A binder for this site on the Streptomyces anti-sigma factor antagonist faced a problem of mixed chemistry. Aromatic and aliphatic side chains, spread over loops and helices, lay beside acidic and basic groups that are costly to withdraw from water.

The target sequence was: MTFIPNPCELRGVHDLPDCTLIALPAEIDFCNAGLLYPLIMSAVTARSDRLRLLVLDLTGTDFMDSQGVRLVEDVRRGLHPRTRIRVVTAPEGVTRRVLELTGARRDVPVYDNLAEALES

The starting design, a 65-residue minibinder, was: SKEREEKIKELLELIEIVKEYYEKKEKKKLKLKKENPDDKSIDEFIEKLRKSMKILIAELIYNFN

Backbone model:
């Protein structure tokens, strides 16, 4: 196999009583961001009648470009107003630095770990 | 100041990481181009890689302030 795929699939979807946790792929760029959006929104729609919190888990995401930042912003805009979004990244990784420097943190809270994202 | 200088160094380091990421992907596609020299979809993909890199770097610089 000469192709090393940039995965187009979610790494996991975990449903909690009021929260859905979605783990994203190791790389998010122009190759997969547009395909990830409908997958995320399908998981949210399956729960949307009671969903209070969506947590996007990017701790396994080693790289993200402007299309990845746009993906996160598009998911936020697509949520019902009652559903809050939170993002988790490795605190010193490239993905975190990209989110901070592109200004996405103004609209989307970013946490160092899952426990902090679930407690607030 | 020392804090400003350190932030600039961090920005430049991130830009180099971004460049390395896209260069690695471009190298893989250039190998495929050697095997398929007339496949215009490979050229289009390489153009998208370069554009994506430039957009991200520009955003990092503009938002640094």

All structures and binding effects described here were computed, and would need confirmation by experiment. The binder met the target with two helices. Each variant was made from the best design so far, the incumbent, and its mutations were carried forward only if it became the new incumbent.

The first mutation, L14F in helix 1, was predicted to leave the stability of the complex about unchanged. Leucine had touched the target's R97, whereas the larger ring also reached V94, V98 and L101. However, binder I17 left V94, and binder Y21 and Y22 each lost a hydrogen bond, which may have cancelled the gain.

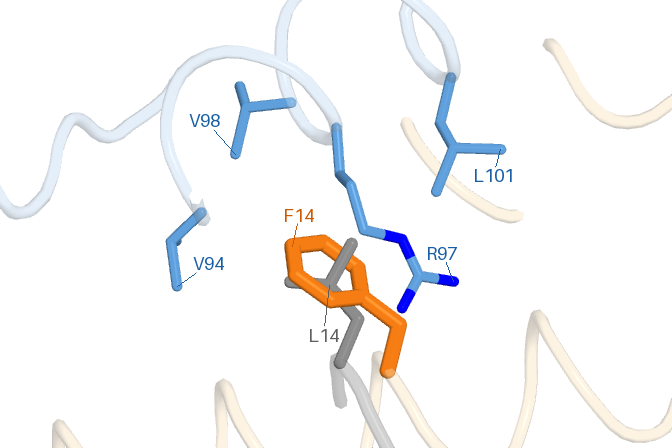
L14F is shown with the old side chain in gray, the new one in orange, and target V94, R97, V98 and L101 in blue. In every panel, a dashed line is a polar contact in that particular model; only those that persist from model to model count as bonds in the text.

For L60Q, in helix 2, the computed effect on binding was essentially null. Glutamine gave up the leucine's contact with target L101 and only grazed S66. The binder shifted, bringing its E10 and E13 against L101, perhaps compensating for this and for contacts lost along helix 1.

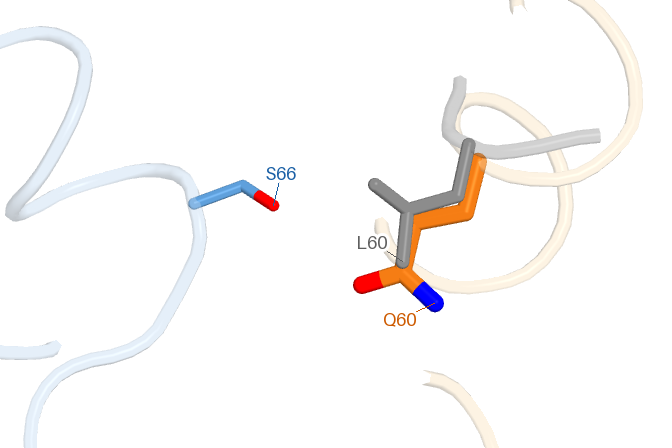
L60Q is shown near target S66, with the old binder laid onto the new pose.

Given I17L, in helix 1, the variant was expected to roughly equal the incumbent in binding. Both isomers rested against target V94, suggesting that the position of the branch mattered little here.

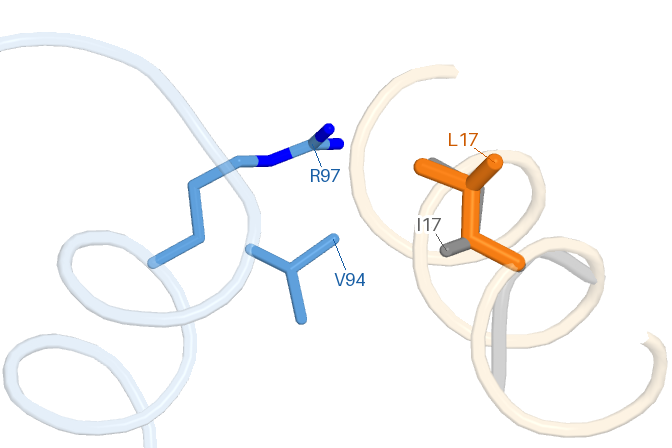
I17L is shown with target V94 and R97.

The binder bearing V18L in helix 1 and E59L in helix 2 was predicted to engage the target far less tightly than the incumbent. Valine had lain against target F63, and glutamate had hydrogen-bonded to target S66. The variant could not be placed reliably. Crowding by the larger residue at 18 and loss of the polar group at 59 were both plausible causes, but neither was tested alone.

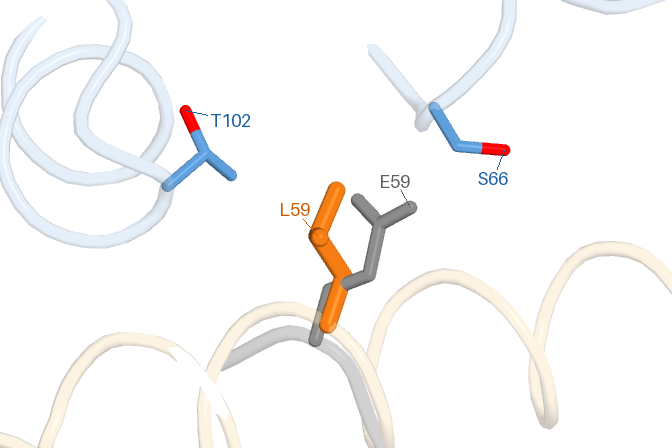
E59L is shown with target S66 and T102.

Together, L14M in helix 1 and L49K in helix 2 greatly destabilized the modelled complex. Methionine retained target R97 and added L101, while lysine retained target F30 and formed a salt bridge with D29. These gains did not explain the result. Placing a charge against F30 may have been costly, as may the contacts lost by binder I17 and Y21, but the two mutations were not separated.

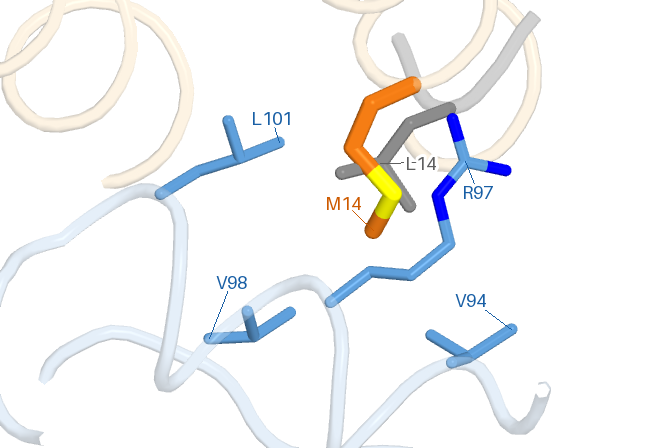
L14M is shown with target V94, R97, V98 and L101.

The predicted effect of L14E on binding was unfavorable. Glutamate stayed against target R97 and added a salt bridge to it, while binder E10 lost its backbone hydrogen bond to that arginine. The ion pair probably did not repay the cost of dehydrating a carboxylate beside nonpolar side chains.

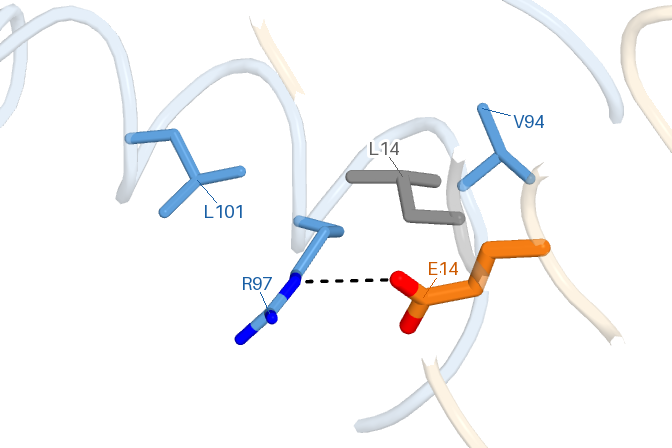
L14E is shown with target V94, R97 and L101.

With Y21T in helix 1 and L56N in helix 2, the variant was expected to fall far short of the incumbent. Threonine kept the tyrosine's contact with target F63 but not its hydrogen bonds to E27 and D29. Asparagine added hydrogen bonds to target D65 and S66 where leucine had simply leaned on D65, and binder L60 left target L101. Such bonds may only replace those made with water, although neither mutation could be blamed alone.

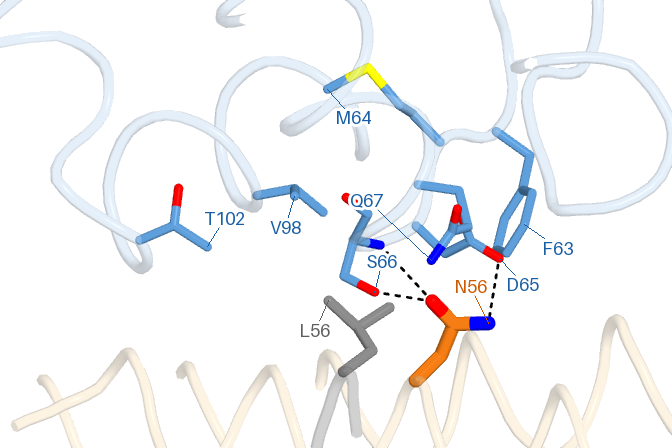
L56N is shown among target residues including F63, D65, S66 and V98.

The binder carrying L56K was predicted to hold the target far less tightly than the incumbent. A lysine might have paired with target D65, which leucine had touched, but no dependable arrangement emerged. The position may require a nonpolar side chain of about leucine's size.

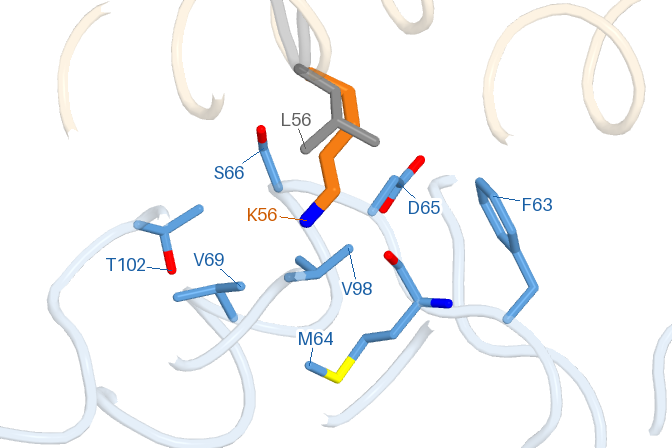
L56K is laid onto the earlier design's pose, near target F63, D65, S66 and V98.

Y22H, in helix 1, destabilized the computed complex. Histidine preserved the contact with target F63 but lost the hydrogen bond to D65, which binder S52 now engaged. The smaller, more polar ring may have covered F63 less effectively.

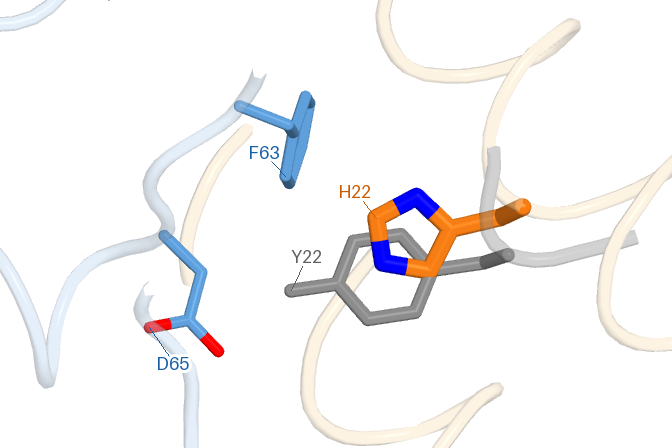
Y22H is shown with target F63 and D65.

For L14D, the modelled effect on binding was strongly unfavorable. Leucine had rested on target R97, whereas the aspartate variant had no trustworthy placement. Taken with L14E, this suggested that acids suited the position poorly, especially one with a shorter hydrocarbon stem.

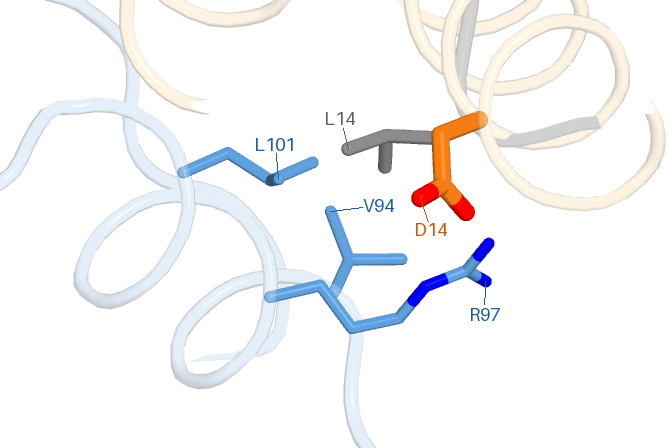
L14D is laid onto the earlier design's pose, near target V94, R97 and L101.

Given Y22I, binding was expected to fall far below that of the incumbent. Tyrosine had met both F63 and D65 of the target, and the new contacts were too uncertain to read. Since histidine had cost less, a flat ring seemed more useful here than hydrophobicity alone.

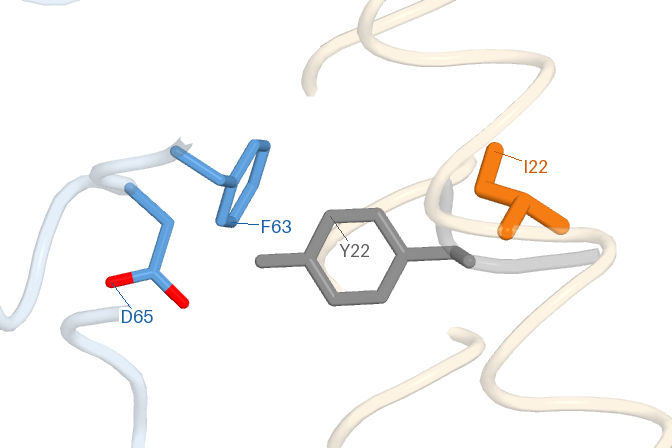
Y22I is shown with target F63 and D65.

The binder bearing Y21V in helix 1 and F45Y in helix 2 was predicted to engage the target more tightly, and became the incumbent. Valine kept the contact with target F63 while giving up hydrogen bonds to E27 and D29. The new tyrosine retained target F30 and C31 and also reached F3. Elsewhere, binder K25 gained contact with target F63, and binder S52 settled against F30 and bonded to D65, while binder I17, V18 and Y22 each lost an interaction. A better fit to the aromatic loop residues was a possible explanation, with the credit belonging to the pair.

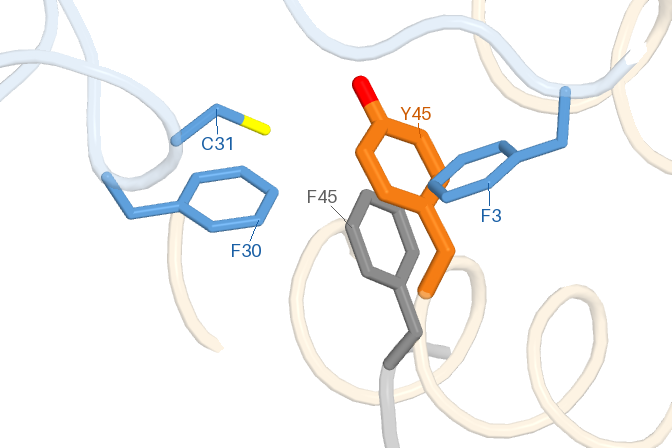
F45Y is shown with target F3, F30 and C31.

On this background, L56F was predicted to destabilize the complex severely. Leucine had touched target F63 and D65; phenylalanine added S66 and V98, but binder S52 lost its hydrogen bond to D65. The ring may have been too bulky, its extra contacts reflecting crowding more than fit.

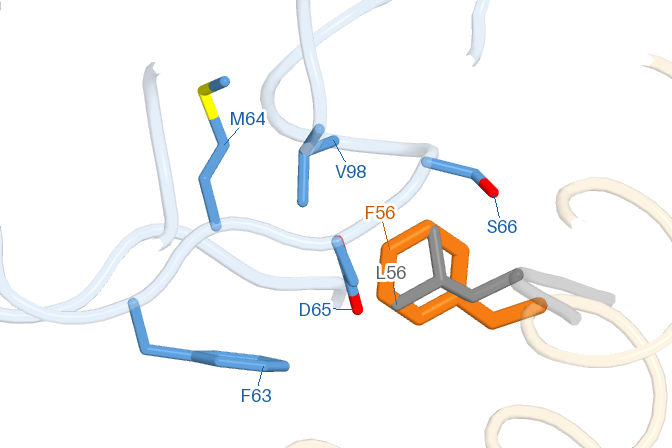
L56F is shown with target F63, M64, D65, S66 and V98.

The computed effect of I55E, in helix 2, was favorable, and this variant became the incumbent. Isoleucine had scarcely reached target S66, whereas glutamate made a hydrogen bond with it involving the backbone. A polar residue probably suited this edge of the interface better than an underused hydrophobic one.

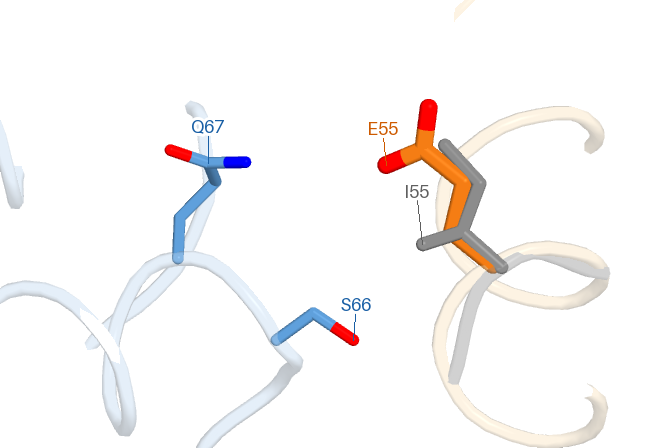
I55E is shown with target S66 and Q67.

With S41E and S52A, both in helix 2, the variant was expected to fall short of the incumbent in binding. Position 41 exchanged a glancing approach to target F3 for contact with T2. Alanine stayed against target F30 but lacked the hydroxyl that had bonded to D65, and binder K25 left target F63. The missing hydrogen bond was a likely contributor, though not an isolated one.

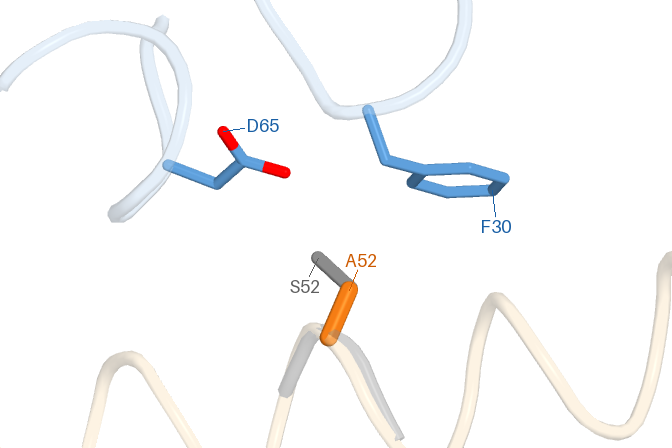
S52A is shown with target F30 and D65.

When L14F was tried again, the binder was predicted to engage the target more tightly than the incumbent, which it replaced. Leucine by now touched target R97, V98 and L101, and the ring added V94. Binder L56 moved from target F63 to V98, while binder E10 and E13 lost their polar links to R97. Fuller nonpolar coverage apparently outweighed those losses. The same mutation had earlier been neutral, so its value depended on the rest of the binder.

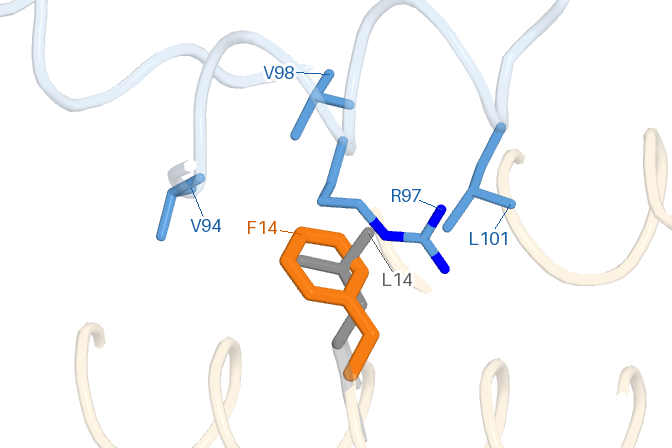
L14F is shown with target V94, R97, V98 and L101.

Combining E10D in helix 1 with S52A destabilized the modelled complex. Either acid at position 10 only brushed target R97, while alanine again kept target F30 and lost the bond to D65. Two setbacks sharing S52A pointed toward the serine hydroxyl, although each included a second mutation.

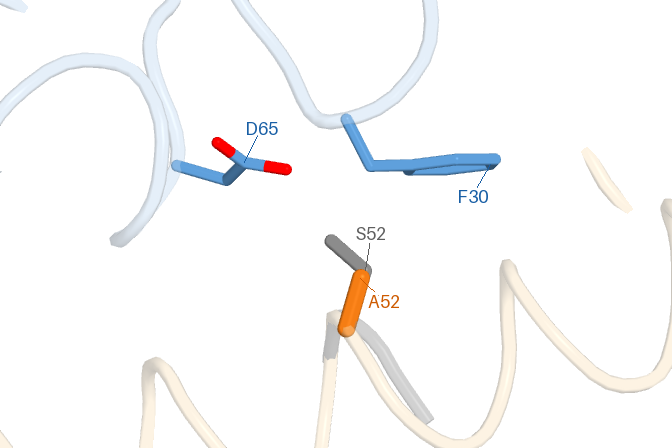
S52A is shown beside target F30 and D65.

For D39N, in the loop between the binder's helices, the predicted effect on binding was about null. Both residues lay at the very limit of contact with target F3, so the charge probably contributed little.

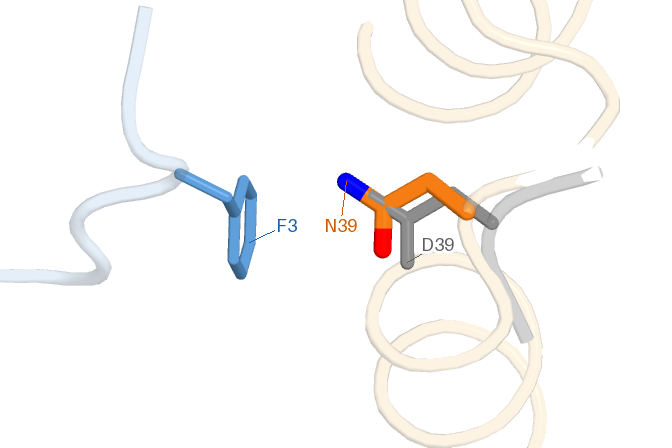
D39N is shown with target F3.

The best design overall carried L14F, Y21V, F45Y and I55E. It was predicted to bind far better than the starting design, and its interface was modelled with confidence.

Its sequence was: SKEREEKIKELLEFIEIVKEVYEKKEKKKLKLKKENPDDKSIDEYIEKLRKSMKELIAELIYNFN

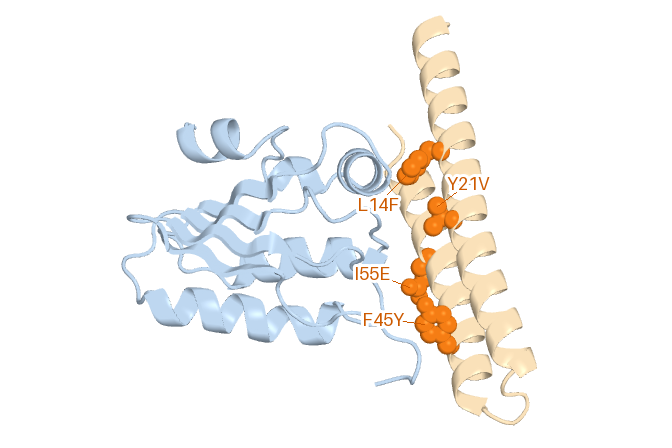
The final complex is shown with the target in pale blue, the binder in pale orange, and side chains that differ from the start as orange spheres.

For this target, the predictions favored nonpolar coverage of two regions. On the helical patch formed by target V94, R97, V98 and L101, phenylalanine was preferred at binder position 14 once the other mutations were present, with L56 and L60 alongside. On the loops, binder V21 and an aromatic Y22 covered target F63, binder Y45, K48 and L49 surrounded target F30, and binder L32 met target F3. V21 and Y45 were supported only as a pair.

The favored polar residues bordered this packing: a small hydroxyl-bearing side chain at binder position 52 for target D65, lysine at 25 for target E27, and glutamates at 55 and 59 for target S66, the latter also pairing with R70. The predictions argued against acids at 14, histidine or isoleucine at 22, and lysine or phenylalanine in place of leucine at 56, and less directly against removing the hydroxyl at 52. An added salt bridge or a larger set of contacts was not by itself a sign of tighter predicted binding.